Engineer: The target is a bacterial MIP18 family-like domain-containing protein, sequence: MYRVIDPELFVNIVDLGLIYDIEFIEDDIKVTMTLSTPHCPMGEAITGGVKNALGIEFPEKDTTIDLTFDPPWSFEMLTPEGREQLGV

The starting minibinder is: HRRALLDEHRRLFRDQFGPEDSEVNRSFEEAARHLAAADAAGDAREIEAHLGDLIIIYAVGHQRYAERNPPEARAALEDFRRRFLRILRRIRQ

Predicted complex (target, then binder):
Amino acid sequence: MYRVIDPELFVNIVDLGLIYDIEFIEDDIKVTMTLSTPHCPMGEAITGGVKNALGIEFPEKDTTIDLTFDPPWSFEMLTPEGREQLGV
Amino acid sequence: HRRALLDEHRRLFRDQFGPEDSEVNRSFEEAARHLAAADAAGDAREIEAHLGDLIIIYAVGHQRYAERNPPEARAALEDFRRRFLRILRRIRQ
């Protein structure tokens, strides 16, 4: 997960609160995640990065992204680490 | 007030990412337009959501810059991060 955004360089997607759930279903991985808005301009970079990172770690499994906006993302989704790094 | 801060972010991104990261710069401009519209409408929820867009775009741009450049460039990335976060916090206030 953190391979999408290097934690040594910036806040990772977990600390940004973008991952709602990860489910391992036999031969598949289902990632339920969100973005800051439905039209986030770099959204595909984030979702593609998640698929790529999991494909490297679990090459025998097929990763599916379930992008959702319910609940809508807000600054309340940040982890304590994410809040500290962003100063919010 | 927020328009001036957004203009500062735009300059910061252009100076840091240049033409090689045109996707990042275009994405930032799009998100900045949406944020400016939310600010003009006084829509606090949209303002917060589009600040999140700026954070995501910044994170992608930061990662791509680090991958493209040698480790010596990390001092420039740290300075960029501090400036970005300072402006972000001021916009949120």

All structures and binding outcomes here are computed, and none is measured.

Is Q63E/R81D predicted to be a gain-of-affinity mutant?

Analyst: No, predicted affinity is about unchanged, so the starting design stays. Binder Q63, in helix 3, only grazes target V4, I5, D6 and L9, and glutamate makes no steady contact. In helix 4, binder R81 brushes target L9 and Q85, while aspartate brushes only L9. Such marginal contacts probably leave little to lose.

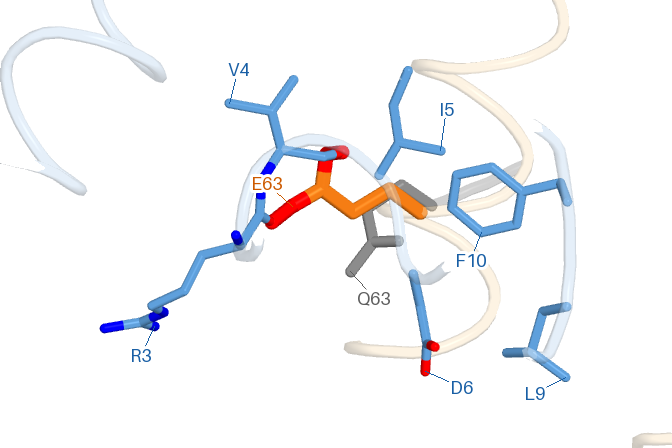
Q63E near target V4, I5, D6 and L9, with the old side chain gray, the new one orange and target residues blue. Only one of the repeated predictions is pictured each time, with dashes for its possible hydrogen bonds; the text goes by what most predictions agree on, which may be fewer bonds.

Engineer: Does D53H/R64I reduce the binder's predicted affinity?

Analyst: Yes, it falls sharply, and the mutant is dropped. Binder D53, in helix 3, hydrogen-bonds to target loop residues S36 and T37 and rests against C40 and P41, whereas binder R64 just skims target M42 and A45. The mutant cannot be docked reliably. Replacing the small, well-connected aspartate with a ring is the likelier cause, though neither edit appears alone.

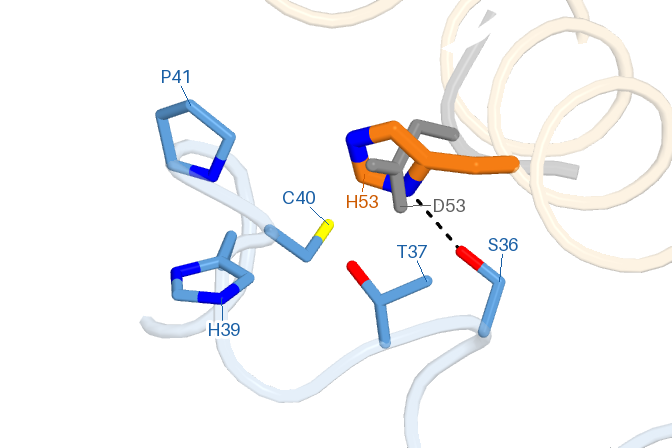
D53H beside target S36, T37, C40 and P41.

Engineer: Going by the predictions, should E48Y/Q63R be avoided?

Analyst: Yes, predicted binding drops steeply, so neither edit is kept. Binder E48, in helix 3, lies against target F75, and binder Q63 sits at the fringe near target D6. Tyrosine beside phenylalanine and arginine near aspartate both sound reasonable, yet no dependable complex emerges. The contacts don't reveal which edit is responsible.

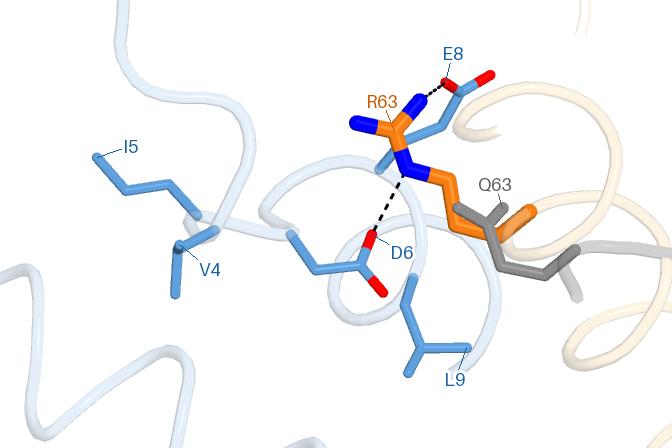
Q63R near target D6, E8 and L9.

Engineer: Is the A49G variant predicted to be the better binder here?

Analyst: No, it is predicted comparable and isn't adopted. Alanine and glycine at this helix 3 position both lightly touch target S36 and T37, so the methyl group seems dispensable. Binder Q63 gains a hydrogen bond to the backbone of target V4, without evident benefit.

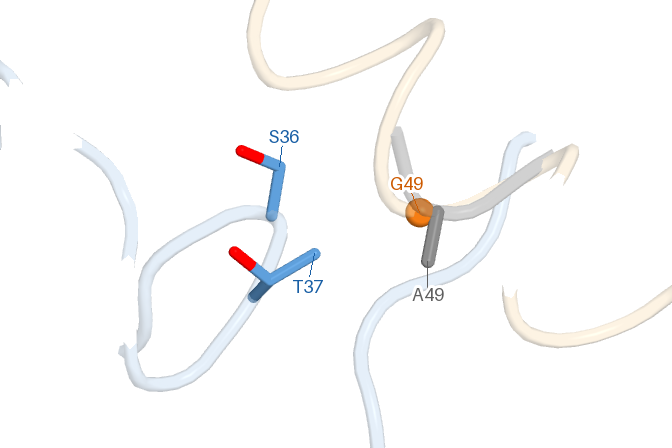
A49G next to target S36 and T37.

Engineer: Quick question: is I57P/Y58H expected to make the binder bind better?

Analyst: No, it is expected to bind far worse and is set aside. Binder I57 sits against target P41 and M42, and binder Y58 against target F10. The mutant has no trustworthy placement. Proline lacks the backbone NH that a helix needs and may distort helix 3, although losing the tyrosine could also matter.

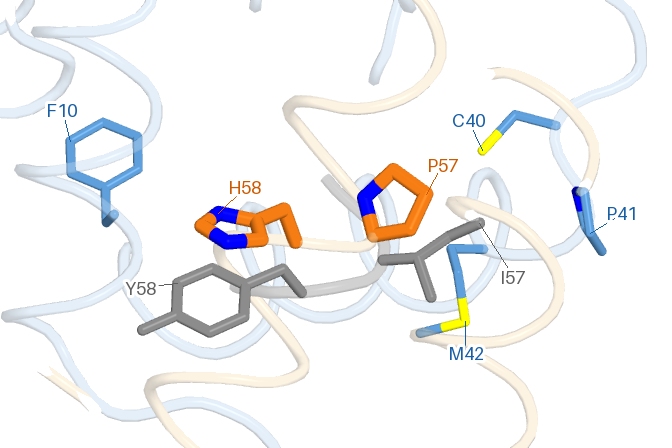
I57P/Y58H with target F10, P41 and M42.

Engineer: Does R74H/R89E count as a predicted gain in affinity?

Analyst: No, computed affinity hardly moves, and the starting design remains the best so far. Both edits are in helix 4. Binder position 74 grazes target L9 either way. Binder R89 hydrogen-bonds to the backbone of target L86 and leans on G87, while glutamate only brushes G87. That hydrogen bond appears to be optional.

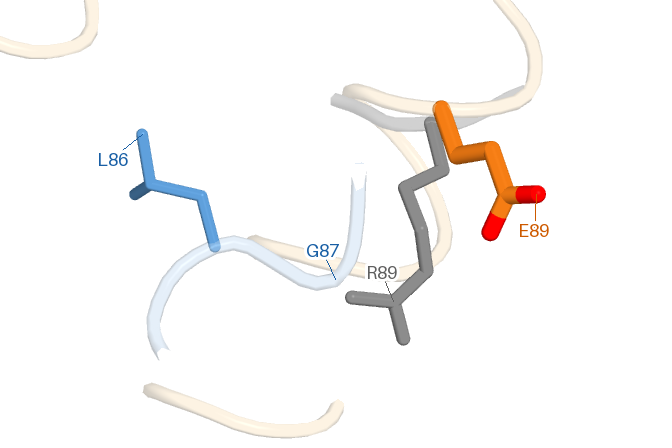
R89E beside target L86 and G87.

Engineer: Does E23I lower the modelled affinity for the target?

Analyst: Yes, modelled affinity goes down, so E23 stays. This helix 2 glutamate lies against target M42, and with isoleucine the binding geometry becomes uncertain. A long, flexible side chain may suit the spot better than a branched one. A hydrophobic neighbor evidently doesn't guarantee that a hydrophobic edit helps.

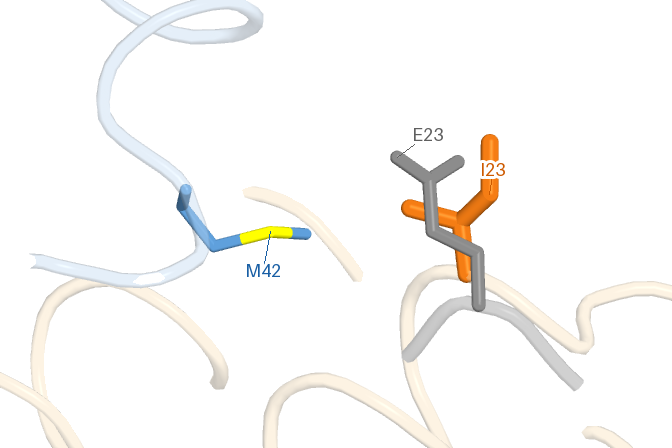
E23I next to target M42.

Engineer: Do the predictions say to avoid A49V/R89L?

Analyst: Yes, predicted binding drops, and the pair is discarded. Binder A49 sits just off target S36 and T37, and binder R89 bonds to the backbone of target L86. The mutant gives no reliable arrangement. Since the mutant with R89E loses that bond harmlessly, valine crowding the loop is plausible, but leucine can't be cleared.

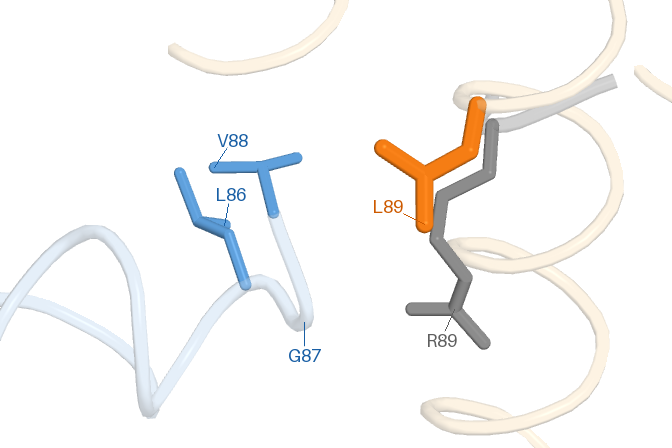
R89L near target L86, G87 and V88.

Engineer: Is H50Q predicted to be the better binder?

Analyst: No, the prediction is about level, so histidine is retained. Binder H50, in helix 3, rests on target T37, which glutamine scarcely reaches. Close packing there seems to contribute little.

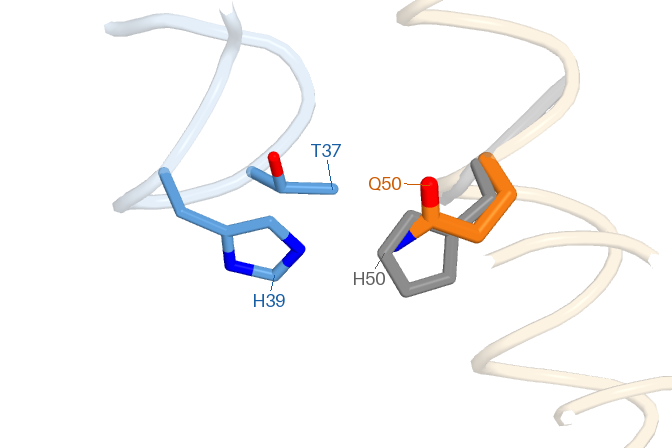
H50Q beside target T37 and H39.

Engineer: Does H34R/A66R/L85F make the binder bind better in the predictions?

Analyst: Yes, predicted binding goes up, and this becomes the best design so far. In helix 2, binder H34 has no steady contact, but arginine hydrogen-bonds to the backbone of target H39. In helix 3, binder A66 only grazes target L9, while arginine forms salt bridges with D6 and E8. In helix 4, phenylalanine keeps leucine's contact with target L86 and adds F10.

Binder R74 also pairs with target E8, though binder H62 loses its hydrogen bond to the backbone of target L9, and binder A59 leaves target F10. Matching the acidic patch is an appealing explanation, but the credit belongs to the edits as a group.

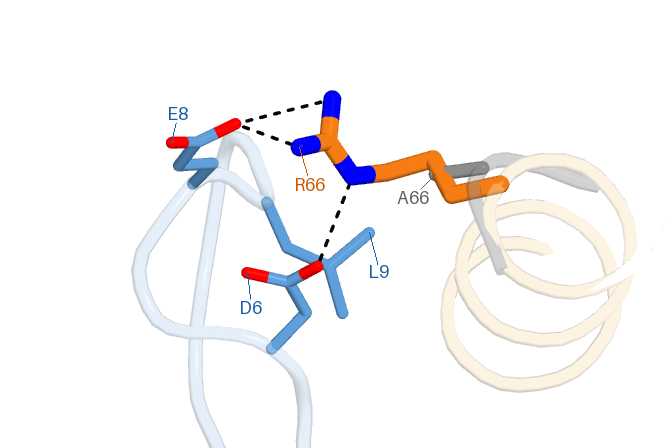
A66R with target D6, E8 and L9.

Engineer: On that background, is H62R/Q63S a predicted gain-of-affinity mutant?

Analyst: Yes, predicted affinity improves, and both edits carry forward. Binder H62 and Q63 both rest on target L9 in the preceding design. Arginine at 62 instead forms a salt bridge with target E8, while serine at 63 stays against L9 and hydrogen-bonds to D6. Binder R74 gives up its bridge to E8, and binder R81 comes off target F10. A long cation beside a small hydrogen-bond donor seems to suit these acidic residues, though their separate effects are unknown.

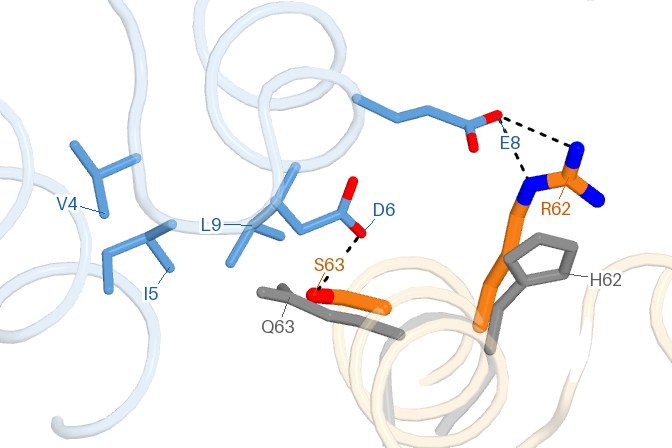
H62R/Q63S beside target D6, E8 and L9.

Engineer: Does R45Q/A49T reduce predicted affinity?

Analyst: Yes, it is predicted weaker than the best design so far and isn't kept. Binder R45, in helix 3, hydrogen-bonds to the backbone of target W73, and the shorter glutamine holds no steady contact. Threonine at binder 49 skims target S36 and T37, as alanine does, plus W73. The lost bond could explain the drop, but so could a branched residue at 49, as with valine.

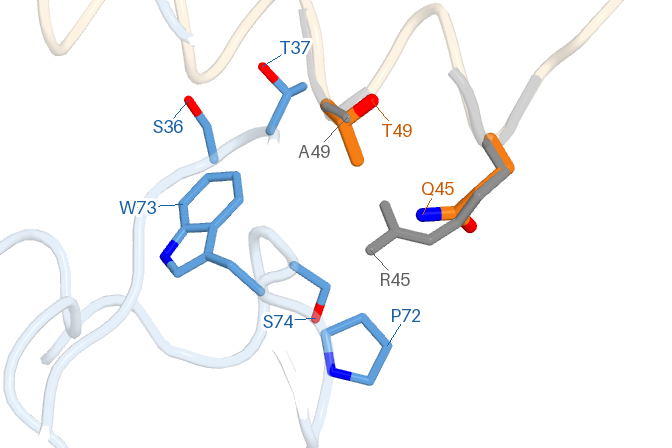
R45Q/A49T near target S36, T37 and W73.

Engineer: Should A59L be avoided, according to the predictions?

Analyst: No, it boosts predicted binding and joins the best design so far. Binder A59, in helix 3, hardly reaches target L9 and N12, whereas leucine settles against N12 on the target's helix. Binder I56 loses contact with target L35. As this is a lone edit, the gain belongs to leucine, probably because it fills space that alanine leaves open.

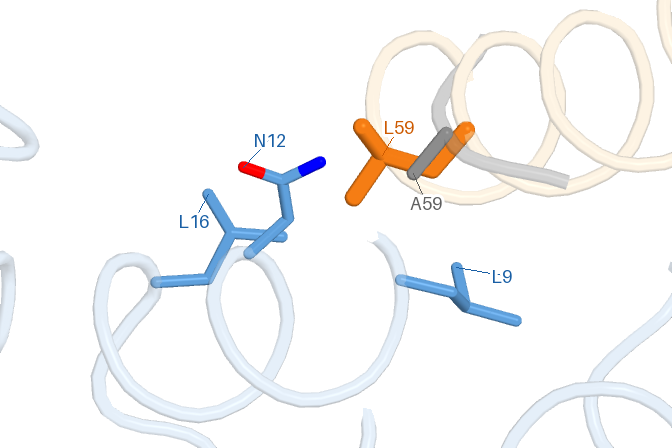
A59L with target L9, N12 and L16.

Engineer: Is the R81E variant predicted to bind better?

Analyst: No, it is predicted comparable, so R81 stays. In this design, binder R81 hydrogen-bonds to the backbone of target Q85, and glutamate has no lasting contact. Meanwhile binder H50 gains packing on target T37, and binder R89 on target L86. Together with the earlier mutant containing R81D, this suggests that position 81 needs no positive charge.

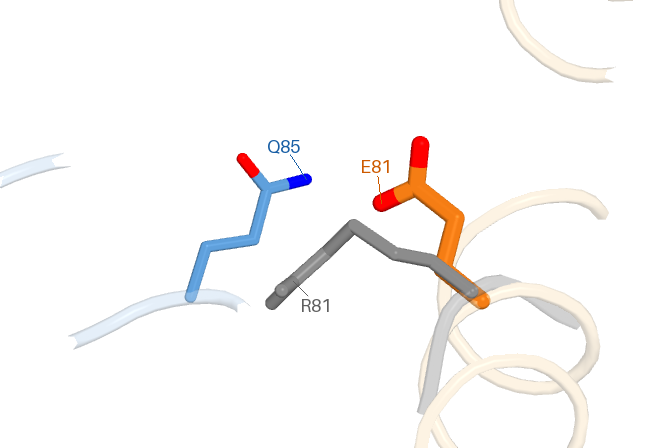
R81E near target Q85.

Engineer: Quick question: does G52M improve the computed binding?

Analyst: No, computed binding is far worse, and glycine is kept. Binder G52, in helix 3, lightly touches target S36, W73 and F75. Methionine presses against L16, S36 and W73, and some packing appears elsewhere. But binder D53 loses backbone-mediated hydrogen bonds with target S36 and T37, and binder E30 comes off target P41. The added bulk probably pries the helix from the loop, costing more than the new packing returns.

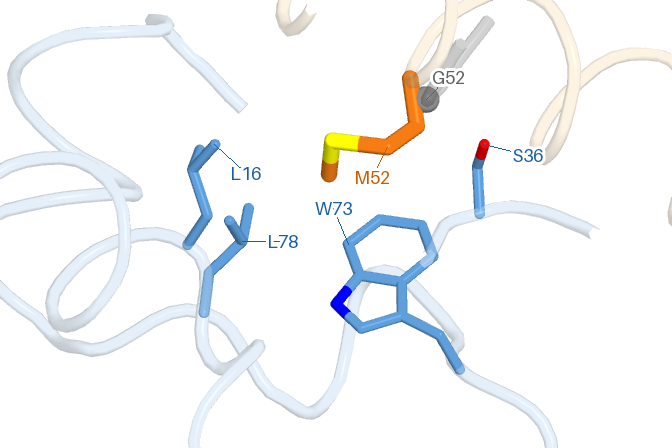
G52M among target L16, S36, W73 and L78.

Engineer: Is I57T/E67R predicted to gain affinity?

Analyst: Yes, predicted affinity improves, and both edits are adopted. Threonine at binder 57 keeps isoleucine's contact with target M42 but loses P41. Binder E67, further along helix 3, grazes target D6, while arginine has no steady partner. Binder I56 gains target L16, and binder D53 loses its bond to the backbone of target T37. These contacts don't readily explain the gain, though removing a negative charge near target D6 may help.

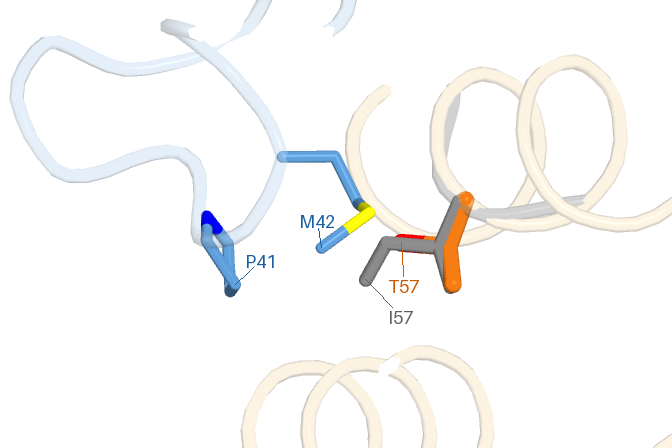
I57T beside target P41 and M42.

Engineer: Which design is best overall?

Analyst: The one carrying H34R/I57T/A59L/H62R/Q63S/A66R/E67R/L85F. It is predicted to bind far better than the start, with a confidently modelled interface. Its sequence is: HRRALLDEHRRLFRDQFGPEDSEVNRSFEEAARRLAAADAAGDAREIEAHLGDLIITYLVGRSRYRRRNPPEARAALEDFRRRFFRILRRIRQ

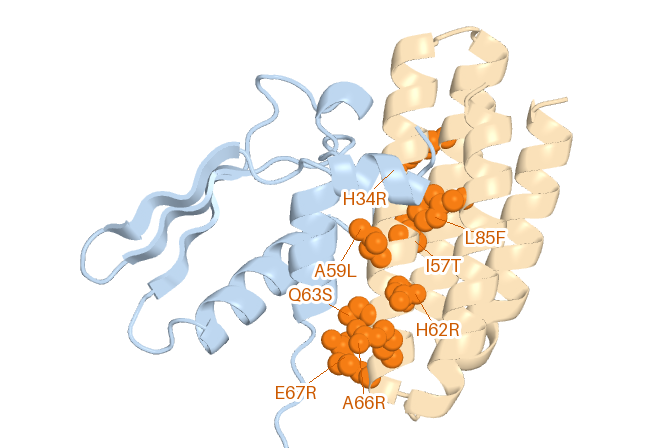
The final complex, with the target pale blue, the binder pale orange and side chains that differ from the start as orange spheres.

Engineer: What does this target want from a binder?

Analyst: The predictions favor a close-fitting helix 3, with glycine at binder 52 and aspartate at 53 hydrogen-bonding to target S36 and T37. Hydrophobic binder residues L51, I55, I56 and V60 cover target F75, L16, L18, I46 and M42, although they were never varied. Leucine at binder 59 is favored against target N12.

At target D6 and E8, the favored designs offer arginines at binder 62 and 66 and serine at 63. They also place binder R34 by the backbone of target H39, T57 on target M42 and F85 on target L86, and carry R67. All of these arrive in combinations, so their individual worth is uncertain.

The predictions argue against bulk at binder 52 and isoleucine at 23. Less certainly, they disfavor histidine at 53, proline within helix 3, branched residues at 49, and the pairs E48Y/Q63R and R45Q/A49T. Binder positions 50 and 81 look tolerant of the changes tried.